Designing a Minibinder Against a Bacterial Class V Aminotransferase/Cysteine Desulfurase

A protein surface that mixes nonpolar side chains, exposed backbone and negative charge asks a binder for several kinds of chemistry in a small area. The site on this target, a bacterial protein of the class V aminotransferase/cysteine desulfurase family, presents all three across a helix, a strand and neighboring acidic loops. The structures here were computed, and every change in binding was likewise predicted rather than measured.

Target sequence: MALSPTIFPVFTYRDAPAALDWLAKAFGFSQHVVYPNEEGDIAHAELKHQDGFLLMATRAKKADPANPFPSTPISLYVYVEDVDGHFARAKAAGAEVVRAPHDTHYGSREYWVRDLEGNLWSFGSYHPAVGVPAGYAG

Starting binder, 87 residues: SKELEEILKGMQLKELKKIALAMIQKNEPKFSPEQKEAQLKKFKELRKLHKKLKAAEENGASEEEIAAIEAALKDVYIQIIMIAASQ

The predicted pose of the binder on its target:
């Protein structure tokens, strides 16, 4: 069976632990995975509603041109099987490359772009429904 | 287990941080809904305590005040580990 959905909202929150609780209370979203950093902020989390997923993390205070995602309130993540092929198509169409295809430390591949109006996108071979292998150590 | 908790109480804050993160990274996919909720409560406590520690250090708080906050942090990391280890 093909994996679905394939397009996911990505939010950052200044108080991400409180946001996780609020979204559960207000919208009925349940925790799928929650990975903190050492200080209890959220390095990466996923909330689930039926078959849908919301990705989120703690918002960074300072922007980093090399990695704009932590300081961006809302962006999109898209699951693709062939990351390099997808990137070649996007680049040929004129997408603004933020980061070329690269391997992540958890066994997936991804690239980052801005679209024609500067909206931030990531495309990758990670899917929340599959997840990271059990026992993975970062 | 109570043996694990006693071992953890003897460790330094720095070591407990590393163990807590590793336990979450290793076990998160297997956490029950109850474990996930308990962990989130601990992350909120960690965040508050780390902010309190930073403020205390910036305001020149006494060694006694800083040690008390660090002791509270140790306790929270131990609880995170114990929650992650529970089955």
């Amino acid at each position: 069976m093909a994996l679905s959905p394939t397009i996911f909202p990505v939010f950052t929150y200044r108080d991400a632990p409180a946001a996780l609780d609020w979204l559960a209370k207000a919208f009925g979203f349940s925790q799928h995975v929650v990975y903190p950093n050492e200080e209890g902020d959220i390095a990466h989390a996923e909330l689930k509603h039926q078959d849908g997923f919301l990705l989120m993390a703690t918002r960074a205070k300072k922007a980093d041109p090399a990695n704009p995602f932590p300081s961006t309130p809302i962006s999109l993540y898209v699951y693709v099987e062939d990351v390099d092929g997808h990137f070649a198509r996007a680049k040929a169409a004129g997408a603004e490359v933020v980061r070329a295809p690269h391997d992540t430390h958890y066994g997936s591949r991804e690239y980052w772009v801005r679209d024609l109006e500067g909206n931030l996108w990531s495309f990758g071979s990670y899917h929340p429904a599959v997840g990271v292998p059990a026992g993975y150590a970062g | 287990s109570k043996e694990l908790e006693e071992i953890l109480k003897g460790m330094q804050l720095k070591e407990l941080k590393k163990i807590a993160l590793a336990m979450i990274q290793k076990n998160e996919p297997k956490f029950s809904p109850e474990q996930k909720e308990a962990q989130l409560k601990k992350f909120k406590e960690l965040r508050k305590l780390h902010k309190k520690l930073k403020a205390a250090e910036e305001n020149g708080a006494s060694e006694e005040e800083i040690a008390a906050i660090e002791a509270a942090l140790k306790d929270v990391y131990i609880q995170i580990i114990m929650i992650a280890a529970s089955q």

In the starting model, Leu21, Ile24 and Glu28 of binder helix 2 lay along the target's strand and loop from Val33 to Glu38. Binder helix 3 reached the strand through Lys36 and Phe43, the target helix through Leu40 and Lys44, and the loops through Leu46, Arg47 and His50. Each variant was made from the best design so far, called the reference, and compared with it.

Variant 1. Modelling of Glu28Tyr against the target placed it below the reference. The glutamate had rested against target Val33, Val34 and Tyr35 and hydrogen-bonded to the Val34 backbone. Tyrosine extended the packing to target His32 but lost that bond. Elsewhere, binder Lys36 left target Gln31, while binder His50 gained a hydrogen bond to the target Glu38 backbone. The gains apparently did not cover the losses, and the starting design was kept.

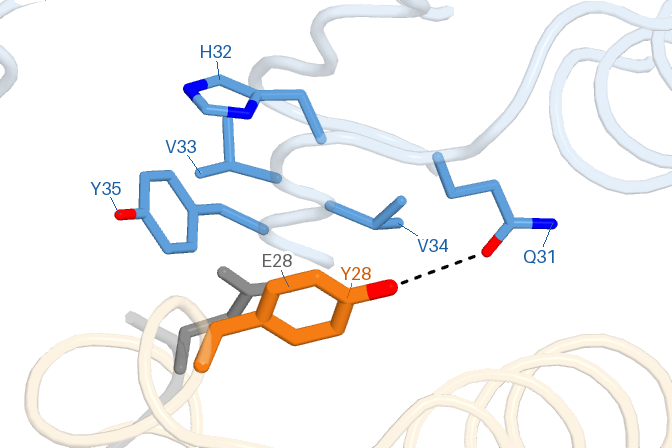
Glu28Tyr beside target residues Gln31 to Tyr35, with the old side chain in gray, the new one in orange and the target's residues in blue. These views use one predicted model apiece and draw its polar contacts as dashes; the discussion ignores those that don't recur across predictions.

Variant 2. With Ile24Tyr and Leu40Phe on the binder, predicted binding went down relative to the reference. Tyr24 kept the contact with target Pro36 and hydrogen-bonded to the Val34 backbone, while Phe40 added target Asp21 to the leucine's partners, Pro17 and Leu20. Binder Glu28, however, lost both its bond and its packing with Val34. The tyrosine may have displaced it, although the effects of the two mutations were not separated.

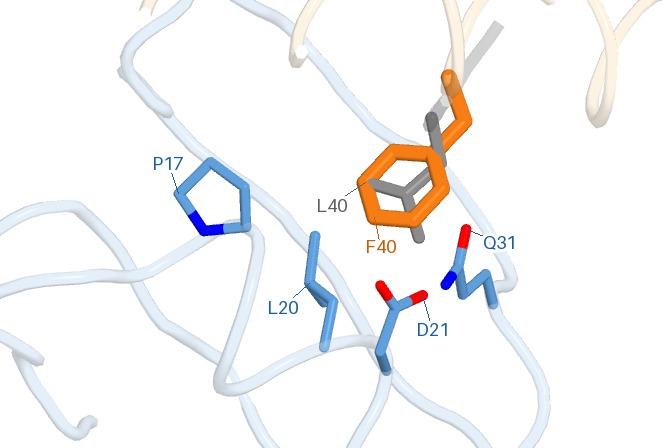
Leu40Phe with target Pro17, Leu20, Asp21 and Gln31.

Variant 3. For Leu21Met, the predicted consequence was improved binding. Methionine lay against target Pro36, Asn37 and Glu38 just as leucine had, and its unbranched, flexible chain may have followed this surface more comfortably. Binder His50 also gained a hydrogen bond to the target Glu38 backbone, though the same bond had not rescued variant 1. Leu21Met was carried forward in the new reference.

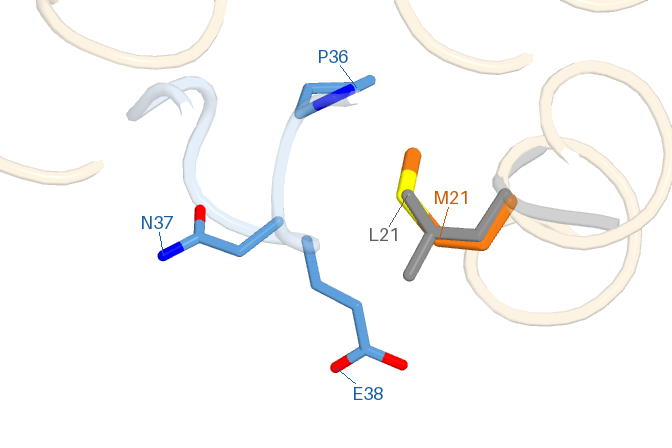
Leu21Met with target Pro36, Asn37 and Glu38.

Variant 4. The calculation placed Gln25Met far below the reference. Glutamine had leaned against target Tyr35, but the variant could not be positioned reliably on the target, so there were no new contacts to explain the result. Because the two side chains are similar in length, the polar amide may have been what mattered.

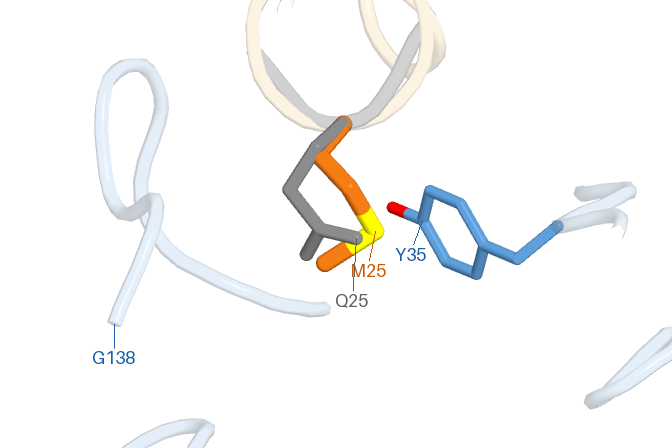
Gln25Met with target Tyr35 and Gly138.

Variant 5. Leu46Asn on the binder lowered predicted binding relative to the reference. Asparagine preserved the leucine's contact with target Gly40 and added a hydrogen bond to the Glu38 backbone. Next to it, binder Arg47 came against Gly40 but lost its main-chain hydrogen bond with the target Glu39 backbone. An amide must shed water to enter an interface, and trading one bond for another probably did not repay that cost.

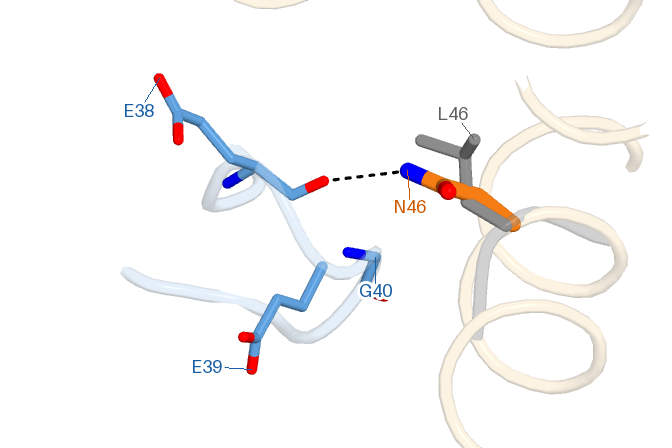
Leu46Asn with target Glu38, Glu39 and Gly40.

Variant 6. For Glu28His with Pro29Ile, the computed consequence was much weaker binding. Histidine stayed against target Val33 and Tyr35 and hydrogen-bonded to the latter, but gave up the glutamate's packing and backbone bond at Val34. Binder position 29 remained peripheral, grazing Tyr35 as proline and Val33 as isoleucine, and binder Lys36 gained a bond to the target Gln31 backbone. Either the withdrawal from Val34 or the removal of proline's backbone constraint could have contributed.

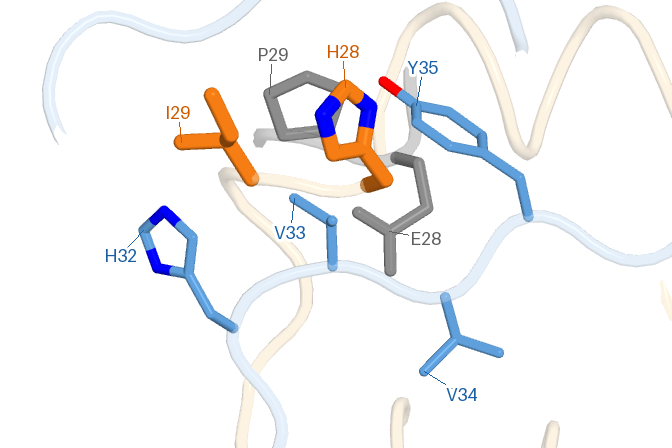
Glu28His and Pro29Ile with target His32, Val33, Val34 and Tyr35.

Variant 7. Modelling of Met21Val with Glu28Lys placed the pair far below the reference. No dependable arrangement of the complex emerged. Valine is short and β-branched and may not have spanned target Pro36 to Glu38 as methionine did, while lysine reversed the charge of the residue bonded to the target Val34 backbone. Neither mutation could be blamed individually.

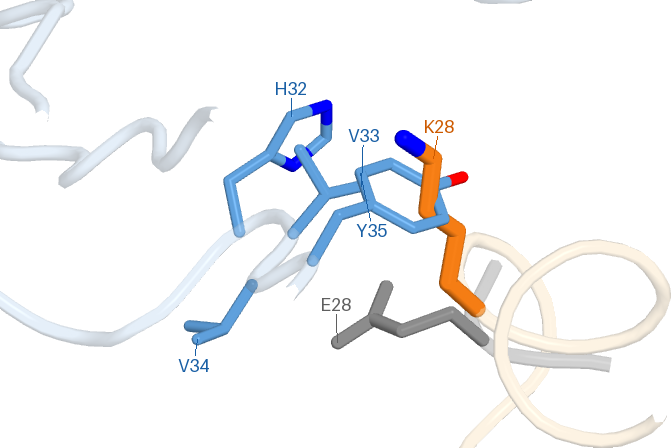
Glu28Lys, with the variant laid onto the earlier design's pose, beside target residues His32 to Tyr35.

Variant 8. With Leu46Tyr on the binder, predicted binding fell far below that of the reference. Leucine had sat against target Gly40, whereas the tyrosine variant had no trustworthy bound model. Glycine lets a neighbor approach the main chain closely, and there may have been too little room there for a large, rigid ring.

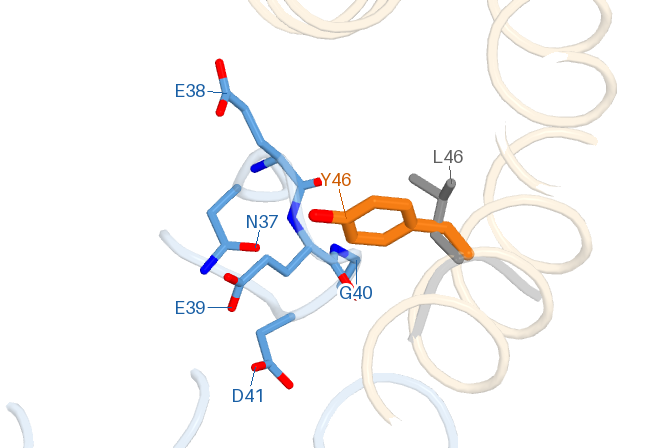
Leu46Tyr, superimposed on the earlier design's pose, beside target residues Asn37 to Asp41.

Variant 9. For Glu28Arg with Leu40Ala, the expected consequence was a large loss of binding. The binder's placement became uncertain, so only the old contacts offered clues. Arginine put a long cation where glutamate had bonded to the target strand, and alanine removed most of the hydrocarbon that had covered target Pro17 and Leu20. Either change might have been costly.

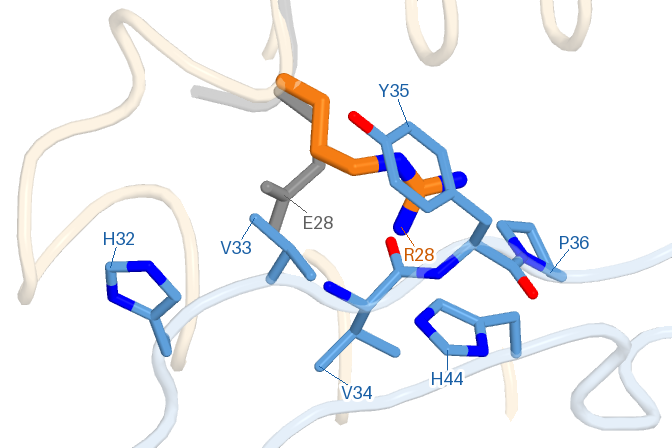
Glu28Arg, overlaid on the earlier design's pose, beside target residues His32 to Pro36 and His44.

Variant 10. The calculation placed Ile24Lys with Glu28Leu far below the reference. It yielded no convincing complex. Lysine brought a charge to the nonpolar contact with target Pro36, and the leucine side chain could not replace the glutamate's hydrogen bond to target Val34. A mismatch in polarity was therefore plausible at either position.

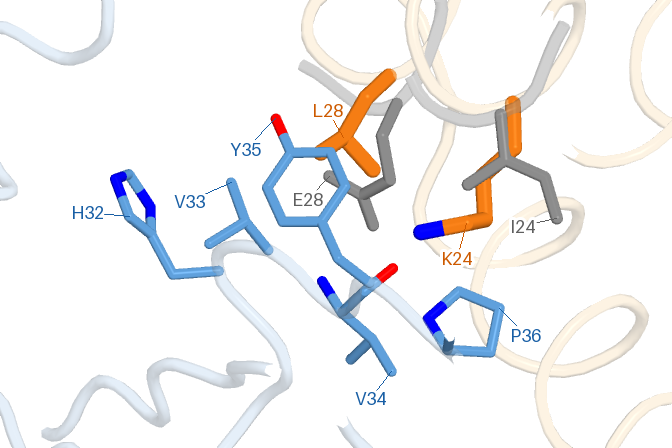
Ile24Lys and Glu28Leu, laid onto the earlier design's pose, beside target residues His32 to Pro36.

Variant 11. Glu28His and Leu40Phe on the binder sent predicted binding sharply down from the reference. This time histidine retained the glutamate's strand contacts, including the bond to target Val34, and phenylalanine reached beyond target Pro17 and Leu20 to Asp21 and Gln31. Binder Pro29 and Arg47 also picked up target Val33 and Gly40, respectively. However, binder Lys44 left Pro17, and Arg47 lost its bond to the target Arg14 backbone. The added contacts may have come at the price of a poorer seating of helix 3.

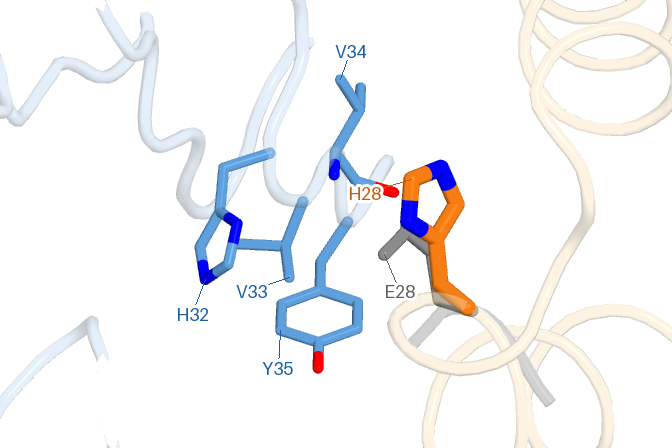
Glu28His with target His32, Val33, Val34 and Tyr35.

Variant 12. For Ile24Phe with Arg47Lys, the predicted consequence was much poorer binding. Arginine had formed salt bridges with target Asp15 and Asp41 and a hydrogen bond to the Arg14 backbone. Lysine kept the Asp41 bridge but lost Asp15 and Arg14, consistent with an amino group spanning fewer partners than a broad guanidinium group. Phe24 still touched target Pro36, but binder Met21 no longer did, and binder Glu28 lost its contact with target Val33 and its bond to Val34. Both helices were thus affected, and either mutation could have been responsible.

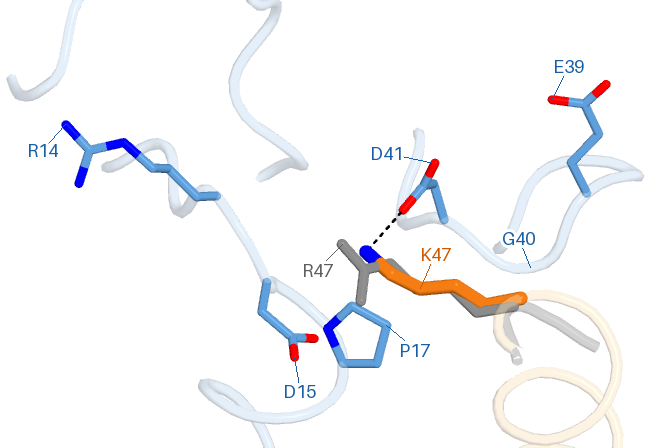
Arg47Lys with target Arg14, Asp15, Pro17, Glu39, Gly40 and Asp41.

Variant 13. Modelling of Met21Ser placed it far below the reference. No bound position could be assigned with confidence. Serine is small and polar and probably could not cover target Pro36, Asn37 and Glu38 as leucine and methionine had. Unlike variant 7, this variant tied the loss to position 21 alone.

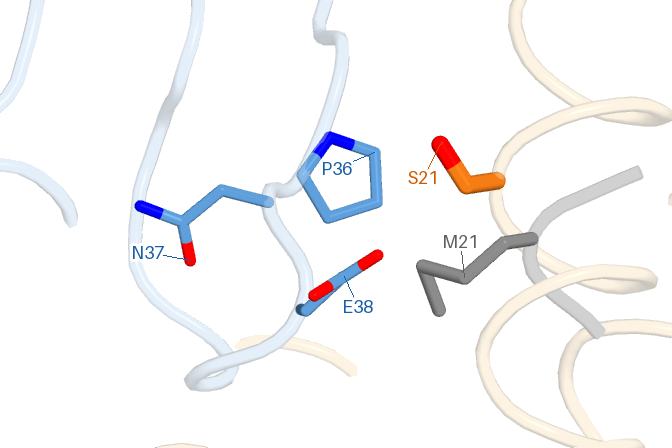
Met21Ser with target Pro36, Asn37 and Glu38.

Variant 14. With Ile24Gly and Leu40Phe on the binder, computed binding dropped steeply from the reference. The modelled complex was too uncertain to interpret. Glycine removed the side chain that had met target Pro36 and may also have loosened helix 2, while phenylalanine added bulk where leucine had met target Pro17 and Leu20. Their separate contributions remained unknown.

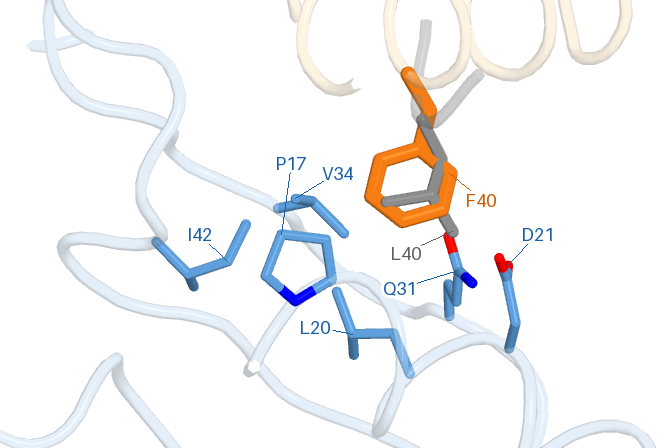
Leu40Phe with target Pro17, Leu20, Asp21, Gln31, Val34 and Ile42.

Variant 15. For Glu28Tyr, now made in the reference containing Met21, the predicted consequence was much weaker binding. In contrast to variant 1, tyrosine kept the bond to the target Val34 backbone as well as the packing from Val33 to Tyr35. The losses lay elsewhere: binder Lys36 left target Gln31, binder Leu40 left target Pro17, and binder Arg47 lost its main-chain bond with target Glu39. The Val34 bond was evidently not sufficient, and accommodating the ring may have shifted the rest of the binder.

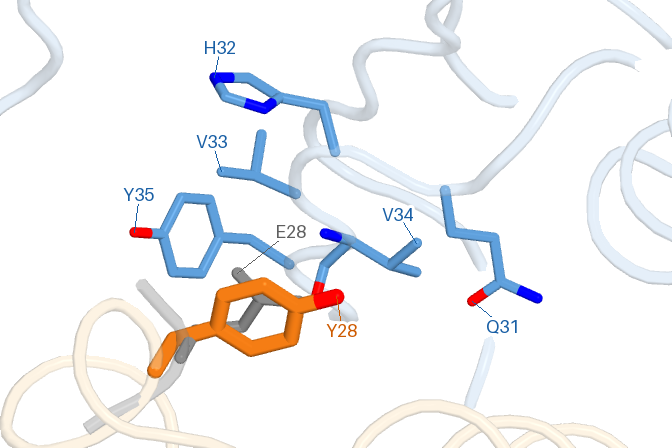
Glu28Tyr with target residues Gln31 to Tyr35.

Variant 16. The calculation placed Ile24Val with Phe43Tyr above the reference. Valine touched target Pro36 as isoleucine had, and tyrosine covered target Val34 and Pro36 as phenylalanine had, so the contacts did not explain the gain. Trimming one side chain and adding a hydroxyl to the other may have refined the fit around the proline, but neither could be credited alone. Both mutations joined Leu21Met in the new reference.

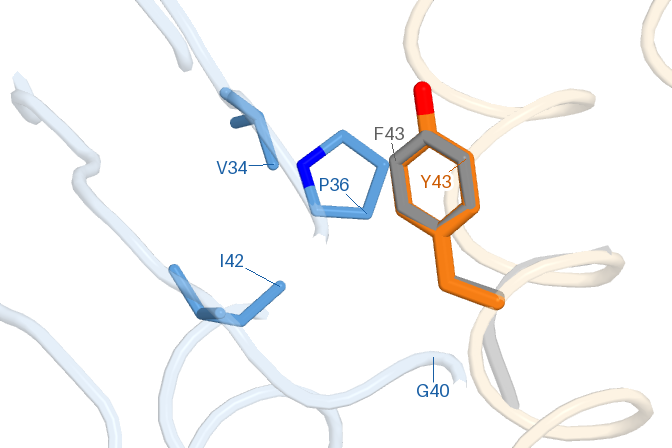
Phe43Tyr with target Val34, Pro36, Gly40 and Ile42.

Variant 17. Met21Gln on the binder brought predicted binding far below that of the reference. Glutamine formed a hydrogen bond to the target Pro36 backbone but gave up the methionine's packing along Pro36, Asn37 and Glu38. Since the two residues have similar reach, this suggested that position 21 needed nonpolar character as well as length. Methionine was retained.

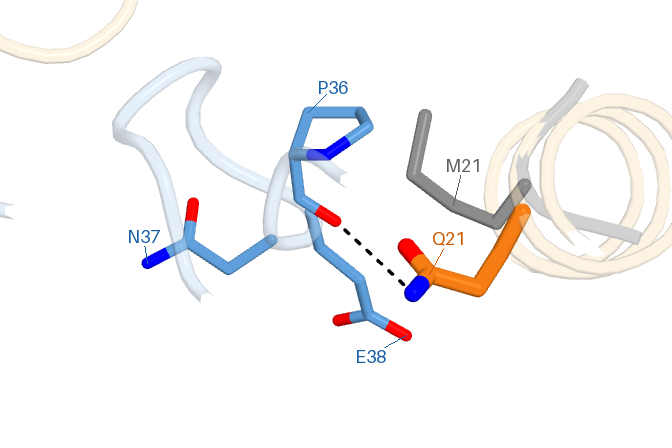
Met21Gln with target Pro36, Asn37 and Glu38.

The best design overall was variant 16, which carried Leu21Met, Ile24Val and Phe43Tyr. It ranked far above the starting design in predicted binding, and its interface was modelled with confidence.

Final binder sequence: SKELEEILKGMQLKELKKIAMAMVQKNEPKFSPEQKEAQLKKYKELRKLHKKLKAAEENGASEEEIAAIEAALKDVYIQIIMIAASQ

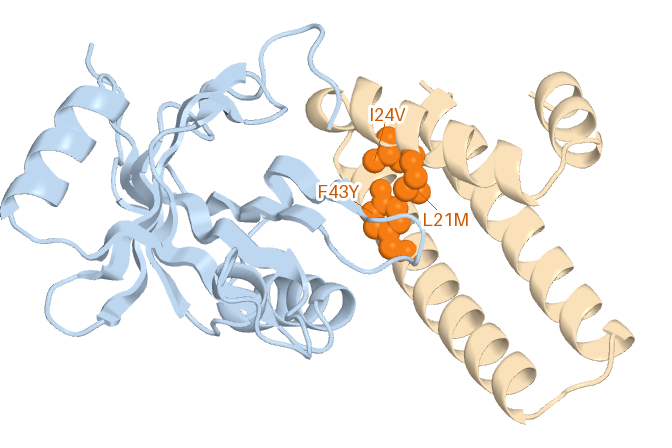
The whole final complex, with the target in pale blue, the binder in pale orange and the side chains that differ from the start as orange spheres.

Around target Pro36, the predictions favor closely fitted, largely nonpolar side chains: a long, flexible methionine at binder position 21, and a compact valine at 24 together with an aromatic tyrosine at 43. Along the strand they favor polar binder residues, with Gln25 against target Tyr35 and Glu28 bonded to the Val34 backbone. Every replacement of Glu28 fared worse, although only tyrosine was tried alone. Against target Gly40, they prefer leucine at binder position 46 to either an amide or a large ring.

The favored model also keeps binder Leu40 on target Pro17 and Leu20, and binder Arg47 between target Asp15 and Asp41, though these positions were changed only alongside others. Further support, untested by mutation, comes from the salt bridge between binder Lys44 and target Asp21, and from hydrogen bonds joining binder Lys36 to the target His32 backbone and binder His50 and Tyr77 to the target Glu38 backbone.

The predictions argue against small or polar residues at binder position 21, methionine at 25 and bulky rings at 28 or 46, and less directly against large changes in size or charge at 24 and 40. Overall, they favor conservative refinements of the existing fit over new hydrogen bonds or extra packing gained at the expense of established contacts.